Client: The target is the phage portal protein from the Stutzerimonas stutzeri group: MEELAFKLIRYTPIRGSMLTEIDNQVAHRAFVIAGEKAKSGELPKSIVRQEAMSMKACLMSLVCRVMTGLSASEWRAKIGRPIRDSLTADDLNQYSRAYDSALTMLAGGMTLSQIEAVLNQPYGNSVDPSDYIKTQAEVA

The starting nanobody, numbered sequentially, is: QVQLQESGGGLVQAGGSLRLSCVASGRISEKAVMVWFRQAPGKERKFVAAITRLGAGYAESVKGRFTISRDNAKNTVHLQMNSLKPEDTAVYYCHSLDSLANEDYWGKGTQVTVSS

Folding the sequences together gives this model.
């Protein structure tokens, strides 16, 4: 229990910085994509922010499903915390790379289905949810 | 470290064919996915084709005309481009996704120009 709590405390500033950087990059790119749709007439300018936030949420859930086999909501139900708050530093780094790749591919015009298929090979099932369940049980 | 080098670009008339190659100078794991993107002047980089163990995927605009293939023994990925159109004019980039590497790599690009 104390060692797990110490590890989480020790990594918290690094985790916060990584999460902020991921969020900033995704928000910027999502606004660019939605903005281009608005310029071409495919999307009303009034909903560019809503579309960008929807893309962000879709990509986060896609990466969670690729890496863990679970949707973001399924992970939260099983682990008790959102995936971004759960992962070790090494797994969070892999999550960040997968997320950046997904964003690049979405900006490049790939469908969500194509992105998932492409990411499954390098990143698929790289995080086993049972490792996080066992860790919580052992703390008890 | 890995370097990706594209080749096989050039000038071709509409309806013609080109074969692009991407050679990796270092170790690419068997789990790596290889992707072709293209970028026309003033536009964003666009997906063209990807190859995984389970098969190949294509952008709708190139489906049926382009074929991606991989030769793991030679560390090479190919893009066979048939029935070329002026709108296929772009710099073509090879890209690798490899969770076992330190980063995902980009090639320097090769120019394809299709005249009408």

Consultant: All structures and binding outcomes here are computed predictions, and none has been measured.

Client: The binder's Ala32, in CDR1, hydrogen-bonds through its backbone to target Gln121. Ser99, in CDR3, bonds to the target's Pro122 backbone and rests against Pro122 and Tyr123. Is weaker binding predicted with alanine 32 to valine and serine 99 to lysine?

Consultant: Yes, much weaker binding is predicted, with no reliable pose. Either larger side chain may crowd the interface.

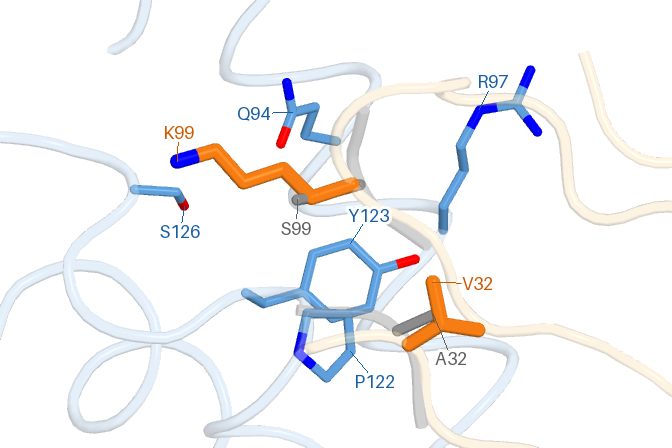
Serine 99 to lysine and alanine 32 to valine near target Arg97, Pro122 and Tyr123, with old side chains gray, new ones orange and target residues blue. The close-ups each come from a single predicted structure, whose polar contacts are dashed; the description keeps to bonds found in a majority of the models.

Client: In CDR3, Ala101's backbone bonds to target Arg97. So if I introduce alanine 101 to glutamine with serine 99 to glutamate, does predicted binding go down?

Consultant: Yes, predicted binding drops sharply, and the placement is uncertain. Both side chains grow, perhaps keeping the loop from lying close.

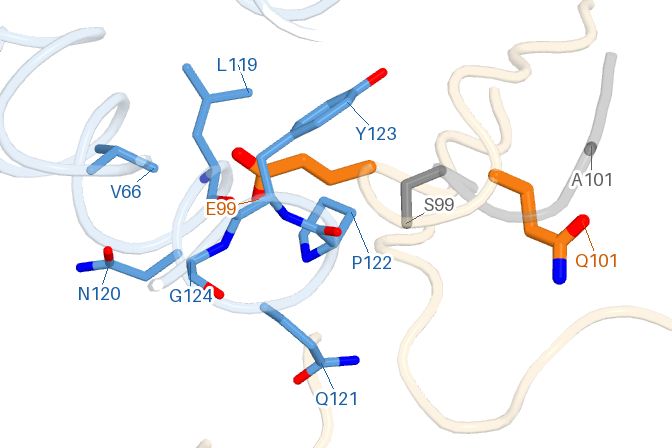
Serine 99 to glutamate and alanine 101 to glutamine, overlaid on the earlier pose near target Gln121, Pro122 and Tyr123.

Client: In CDR2, Thr52 sits against target Val118 and Tyr58 grazes target Gln114. Do threonine 52 to asparagine and tyrosine 58 to tryptophan improve recognition?

Consultant: No, predicted recognition worsens greatly. No dependable pose emerges, though asparagine may be a poorer partner for the nonpolar valine.

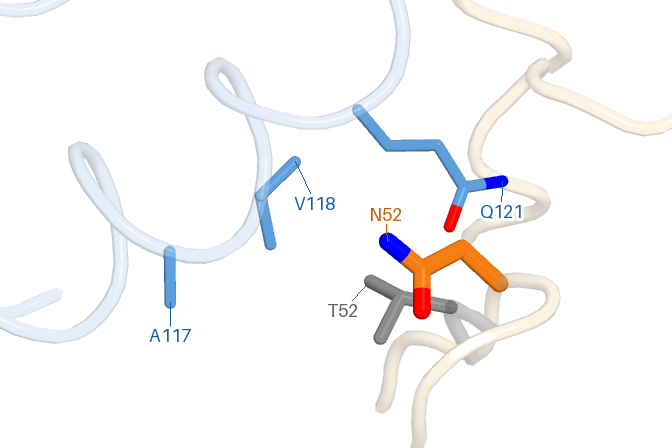
Threonine 52 to asparagine, overlaid on the earlier pose near target Ala117, Val118 and Gln121.

Client: Binder Asp98's backbone bonds to target Arg97. How does aspartate 98 to tyrosine, with threonine 52 to serine beside target Val118, alter recognition?

Consultant: Modelled recognition is far worse, without a settled pose. Losing threonine's methyl or adding a ring to CDR3 could be responsible.

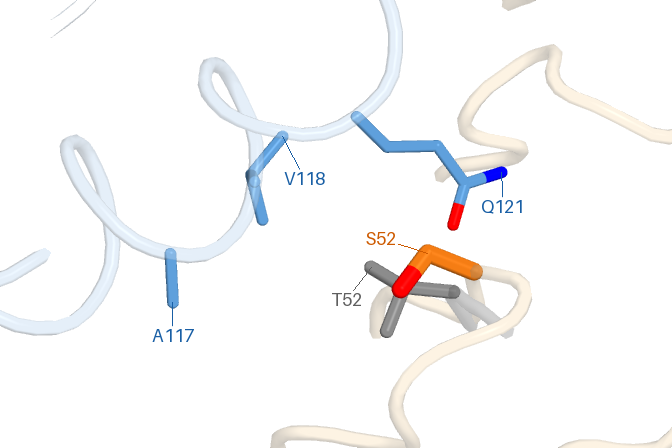
Threonine 52 to serine, overlaid on the earlier pose near target Ala117, Val118 and Gln121.

Client: Gly57, in CDR2, has no consistent contact. Asp104, in CDR3, forms a salt bridge with target Arg97 and a hydrogen bond with target Ser101. Is weaker binding expected from glycine 57 to glutamine and aspartate 104 to glutamate?

Consultant: No, much better binding is predicted, and this mutant becomes the working design. Gln57 brushes target Gln114, Ala117 and Val118, while binder Lys31 shifts its packing from target Pro122 to Gln121. Glu104 loses both of aspartate's interactions and sits near the like-charged target Asp100. These contacts don't explain the gain, and neither substitution can be credited alone.

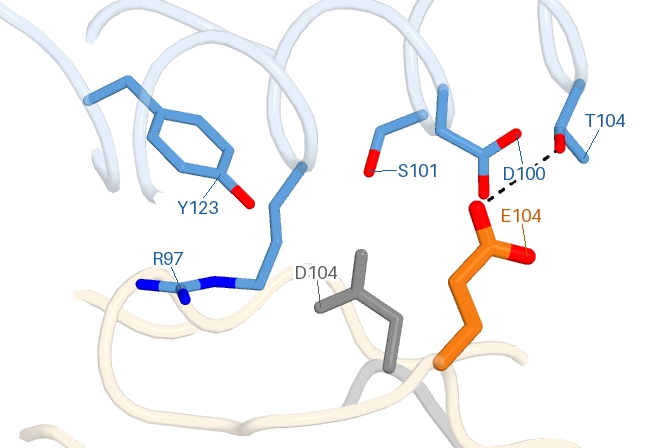
Aspartate 104 to glutamate near target Arg97, Asp100 and Ser101.

Client: Tyr58's backbone now bonds to target Gln114, and Ser99's to target Arg97, alongside its contacts with Pro122 and Tyr123. If I introduce tyrosine 58 to glycine and serine 99 to glycine, does modelled binding go down?

Consultant: Yes, it is predicted to drop. Gly58 keeps its backbone bond, but Gly99 bonds only to target Gln94, and binder Leu97 moves against target Pro122. Losing serine's hydroxyl probably matters, and glycines may loosen both loops.

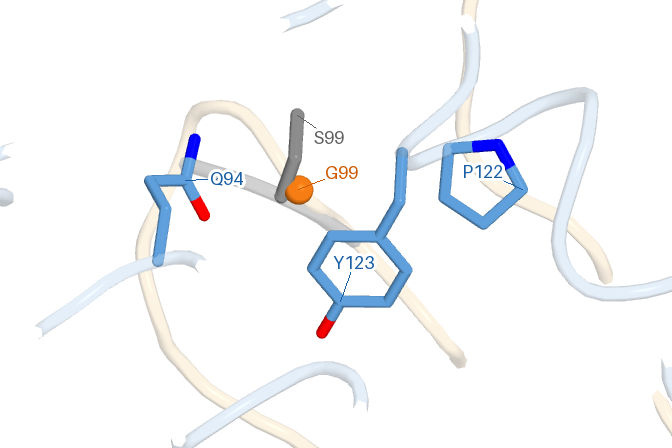
Serine 99 to glycine near target Gln94, Pro122 and Tyr123, with the earlier binder overlaid on the new pose.

Client: Thr52 now only skims target Ala117, Val118 and Gln121, and Ala101 still bonds to target Arg97. Do threonine 52 to serine and alanine 101 to serine confer improved recognition?

Consultant: No, computed recognition worsens greatly, leaving no trustworthy pose. The earlier contacts don't explain such a loss from modest changes.

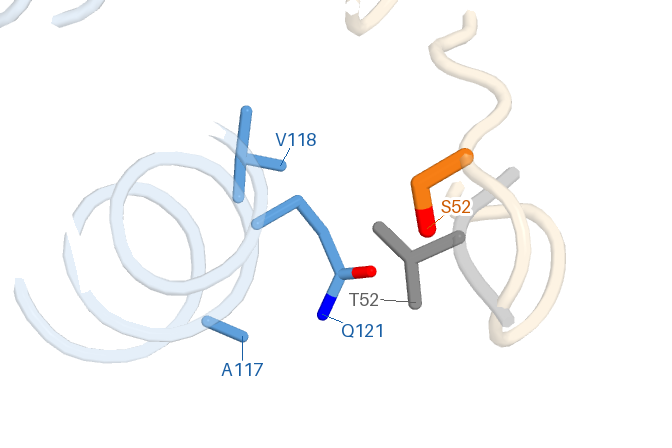
Threonine 52 to serine near target Ala117, Val118 and Gln121.

Client: Lys31, in CDR1, lies against target Gln121 and bonds to it through its backbone, as Tyr58 does to Gln114. How do lysine 31 to tyrosine and tyrosine 58 to glutamine alter recognition?

Consultant: Predicted recognition falls steeply, and the binder's position is unclear. Backbone bonds could survive in principle, so side-chain fit or loop shape may be at fault.

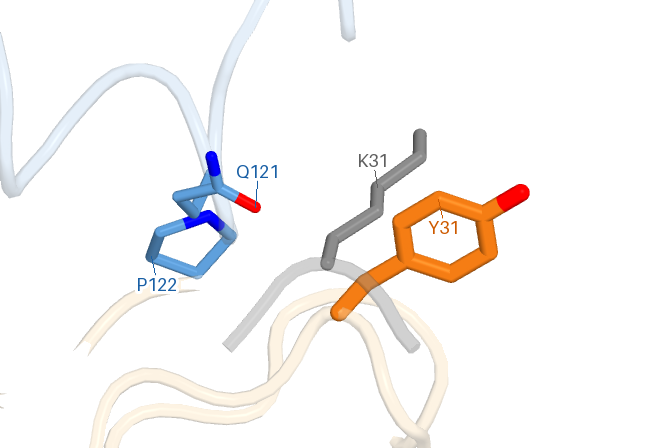
Lysine 31 to tyrosine near target Gln121 and Pro122.

Client: Gln57 lightly touches target Gln114, Ala117 and Val118, next to Tyr58's backbone bond. Would weaker binding be predicted with glutamine 57 to asparagine and tyrosine 58 to phenylalanine?

Consultant: No, better binding is expected, and both substitutions enter the working design. Asn57 packs against target Val118, and Phe58 retains the bond to target Gln114. The shorter amide may fit this helix more snugly, and tyrosine's hydroxyl appears dispensable, though their effects aren't separated.

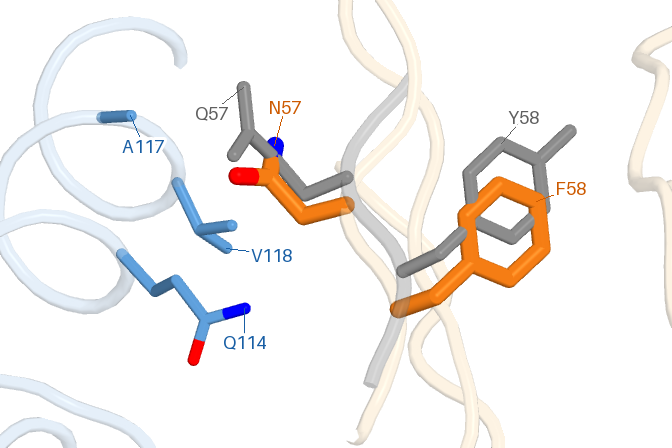
Glutamine 57 to asparagine and tyrosine 58 to phenylalanine near target Gln114, Ala117 and Val118.

Client: In CDR3, binder Leu97 rests on target Met105, and Glu104 is near target Asp100. If I introduce leucine 97 to lysine and glutamate 104 to leucine, does predicted binding go down?

Consultant: Yes, modelled binding drops heavily, with no reliable pose. A charge against nonpolar methionine may outweigh any relief from separating the acids.

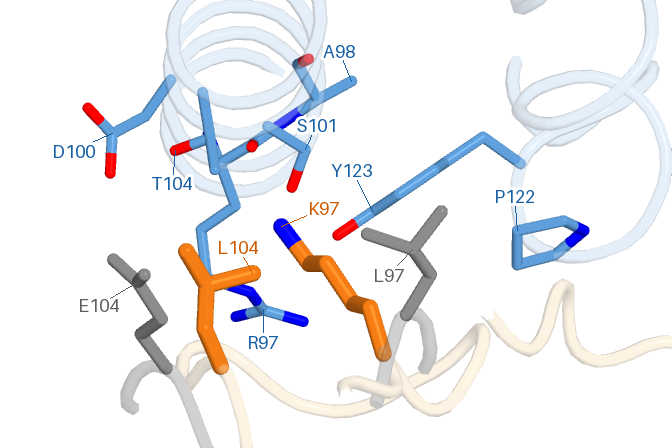
Leucine 97 to lysine and glutamate 104 to leucine, overlaid on the earlier pose near target Arg97, Asp100 and Ser101.

Client: Phe58 bonds to target Gln114. Ser99 now bonds to target Gln94, Arg97 and Pro122 and leans on Tyr123. Do phenylalanine 58 to valine and serine 99 to glycine improve recognition?

Consultant: No, predicted recognition is far worse. Val58 merely grazes Gln114, and Gly99 keeps only the Arg97 bond. Binder Leu97 gains contact with target Pro122, apparently too little to offset the lost bonds.

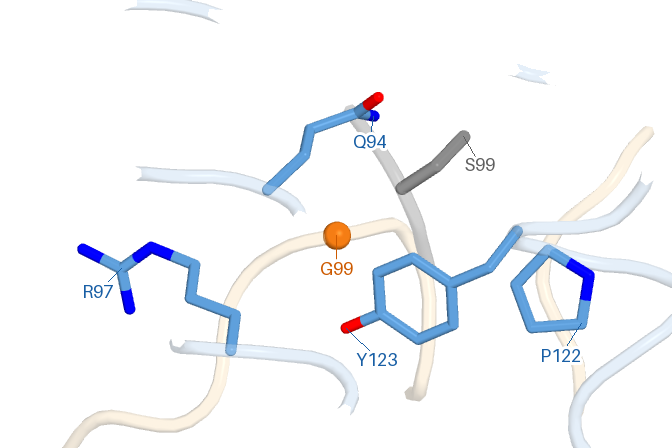
Serine 99 to glycine near target Gln94, Arg97, Pro122 and Tyr123.

Client: Lys31 still holds target Gln121, while Asp98 just brushes target Arg97, Pro122 and Tyr123. How do lysine 31 to glutamine and aspartate 98 to tyrosine alter recognition?

Consultant: It is expected to worsen greatly, with no clear pose. Both mutants carrying Tyr98 fare poorly, so the ring may disturb CDR3, but neither isolates it.

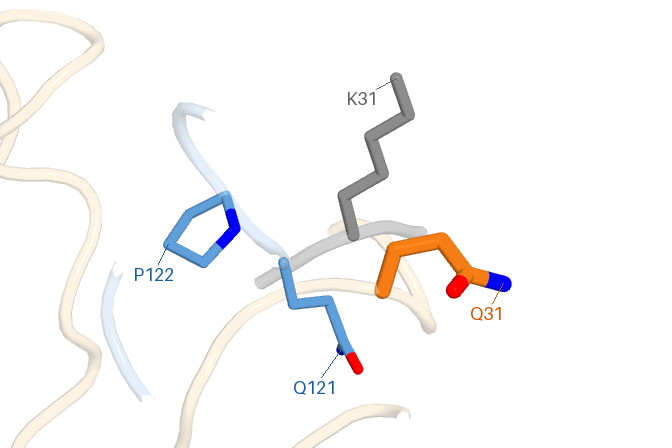
Lysine 31 to glutamine, overlaid on the earlier pose near target Gln121 and Pro122.

Client: Val33, in CDR1, nestles against target Gln121 and Pro122, and Ala101 bonds to target Arg97. Is weaker binding expected from valine 33 to threonine and alanine 101 to glutamine?

Consultant: Yes, far weaker binding is predicted. Thr33 switches to target Val118, touching it and bonding to its backbone. Gln101 loses the Arg97 bond, and binder Lys31 stops packing against Gln121. The new bond apparently cannot repay those losses.

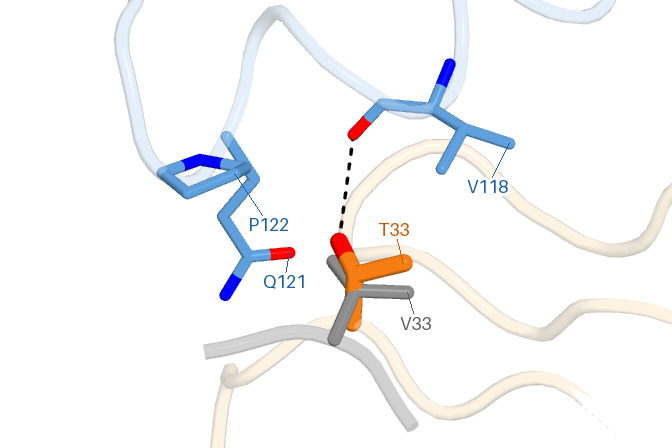
Valine 33 to threonine near target Val118, Gln121 and Pro122.

Client: Lys31 contacts target Gln121, and Asn57 target Val118. So if I introduce lysine 31 to leucine and asparagine 57 to aspartate, is binding expected to go down?

Consultant: Yes, computed binding falls sharply, and no pose is convincing. Aspartate may be costly to strip of water beside valine, though Leu31 could contribute too.

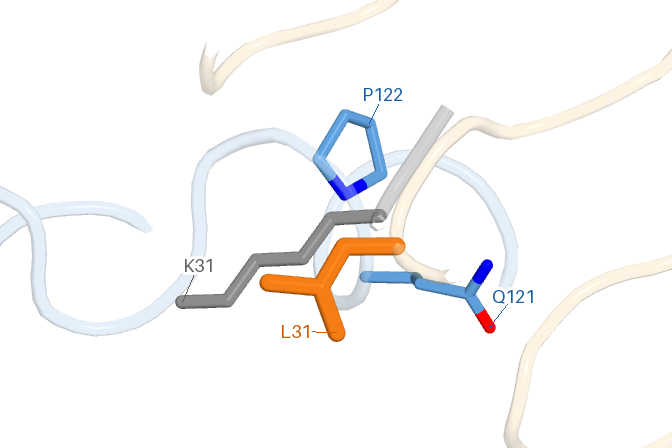
Lysine 31 to leucine, overlaid on the earlier pose near target Gln121 and Pro122.

Client: Val33 and Ser99 both meet target Pro122. Do valine 33 to isoleucine and serine 99 to alanine confer improved recognition?

Consultant: No, predicted recognition worsens greatly, and the placement is doubtful. Alanine lacks the hydroxyl that bonds to Pro122, and isoleucine may crowd the site.

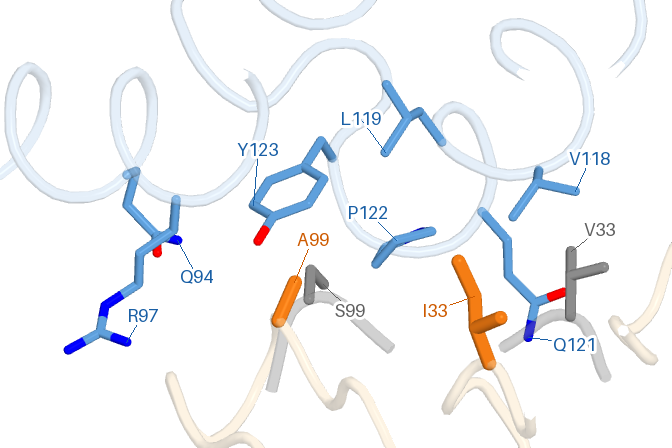
Serine 99 to alanine and valine 33 to isoleucine near target Gln121, Pro122 and Tyr123.

Client: How do threonine 52 to asparagine, at its light contact with target Val118, and serine 99 to histidine, beside target Pro122 and Tyr123, alter recognition?

Consultant: Modelled recognition is much worse, with no dependable pose. Histidine can hydrogen-bond, but is probably too bulky to do so where serine does.

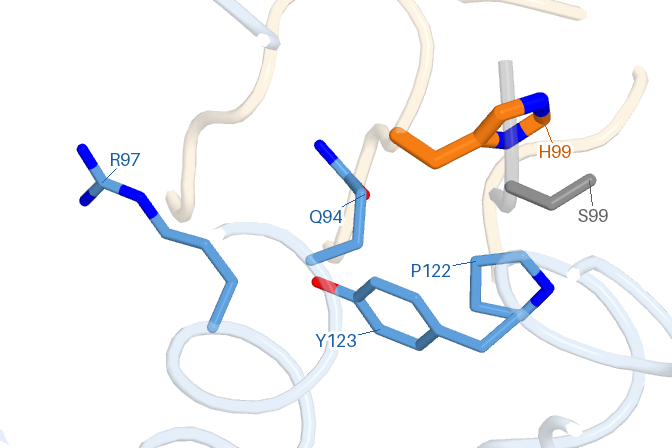
Serine 99 to histidine near target Gln94, Arg97, Pro122 and Tyr123.

Client: Asn102, in CDR3, grazes target Arg97, to which Ser99 bonds. Would weaker binding be predicted with serine 99 to aspartate and asparagine 102 to isoleucine?

Consultant: Yes, much weaker binding is expected. The binder shifts, taking Glu104 away from target Asp100, while Ile102 still grazes Arg97. Asp99 touches target Pro122 and Tyr123 but loses serine's hydrogen bonds. That fits, since a carboxylate cannot donate one to a backbone carbonyl.

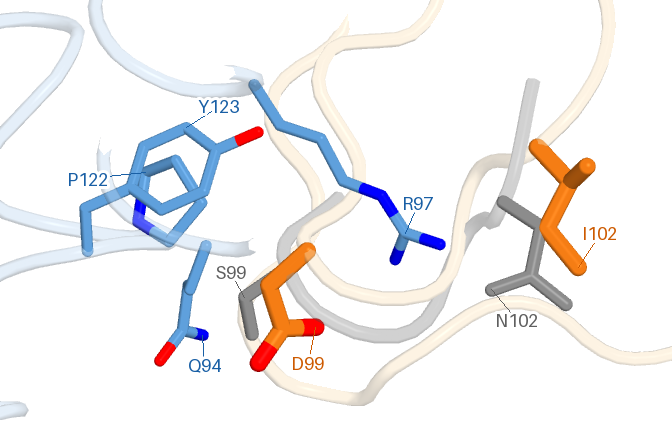
Serine 99 to aspartate and asparagine 102 to isoleucine near target Gln94, Arg97, Pro122 and Tyr123.

Client: Lys31 meets target Gln121, and binder Leu97 target Met105. If I introduce lysine 31 to serine and leucine 97 to phenylalanine, does computed binding go down?

Consultant: Yes, predicted binding drops steeply, without a settled pose. Serine may be too short to lie against Gln121, or phenylalanine too large beside Met105.

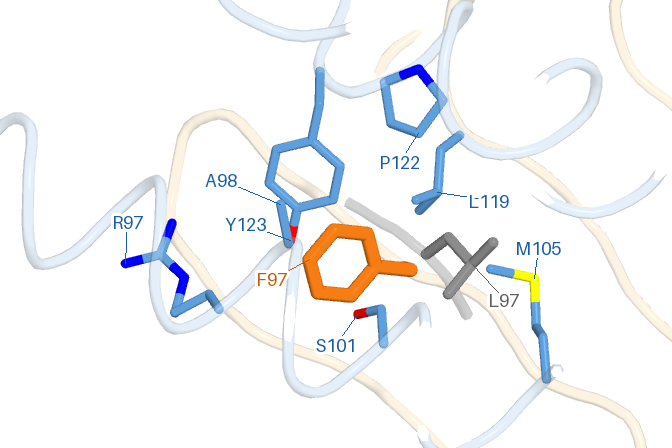
Leucine 97 to phenylalanine, overlaid on the earlier pose near target Ser101, Met105 and Pro122.

Client: Which design comes out best?

Consultant: The working design, carrying glycine 57 to asparagine, tyrosine 58 to phenylalanine and aspartate 104 to glutamate. It is predicted to bind far better than the start, with a confidently modelled interface: QVQLQESGGGLVQAGGSLRLSCVASGRISEKAVMVWFRQAPGKERKFVAAITRLGANFAESVKGRFTISRDNAKNTVHLQMNSLKPEDTAVYYCHSLDSLANEEYWGKGTQVTVSS

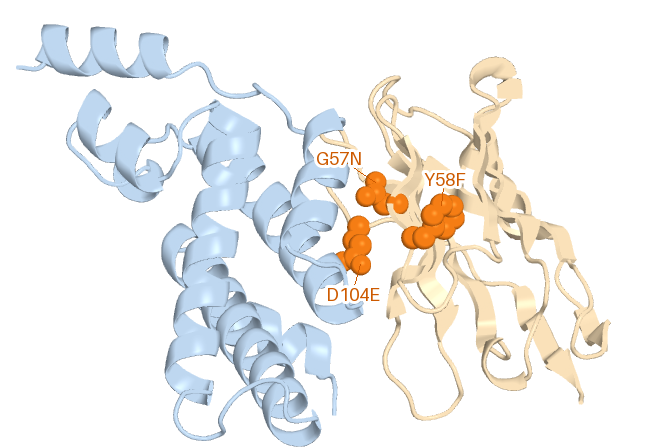
The whole final complex, with the target pale blue, the binder pale orange and side chains that differ from the start as orange spheres.

Client: What does this target want from a binder?

Consultant: The predictions favor backbone hydrogen bonds supported by close packing. The binder's Lys31, Ala32 and Arg53 bond to target Gln121, Phe58 to Gln114, and Ala101 to Arg97. Position 99 favors serine, whose hydroxyl reaches the target's Pro122 backbone while its own backbone engages Gln94 and Arg97.

Nonpolar side chains supply much of the packing: binder Val33 against target Gln121 and Pro122, and binder Leu97 against target Met105. Target Val118 takes the binder's small Ala50 and neutral Asn57. In the unaltered framework, Phe37 and Trp106 cover target Thr104, Phe47 meets target Gly108 and Met110, and Glu44 pairs with target Arg29. The best design keeps an aromatic ring at 58 and an acid at 104, though that acid's salt bridge appears dispensable.

Since substitutions come in pairs, individual blame is tentative. Still, the predictions favor leaving binder Lys31, Thr52, Ser99 and Ala101 alone, avoiding extra bulk at 97 to 99, and keeping charges away from target Met105 and Val118.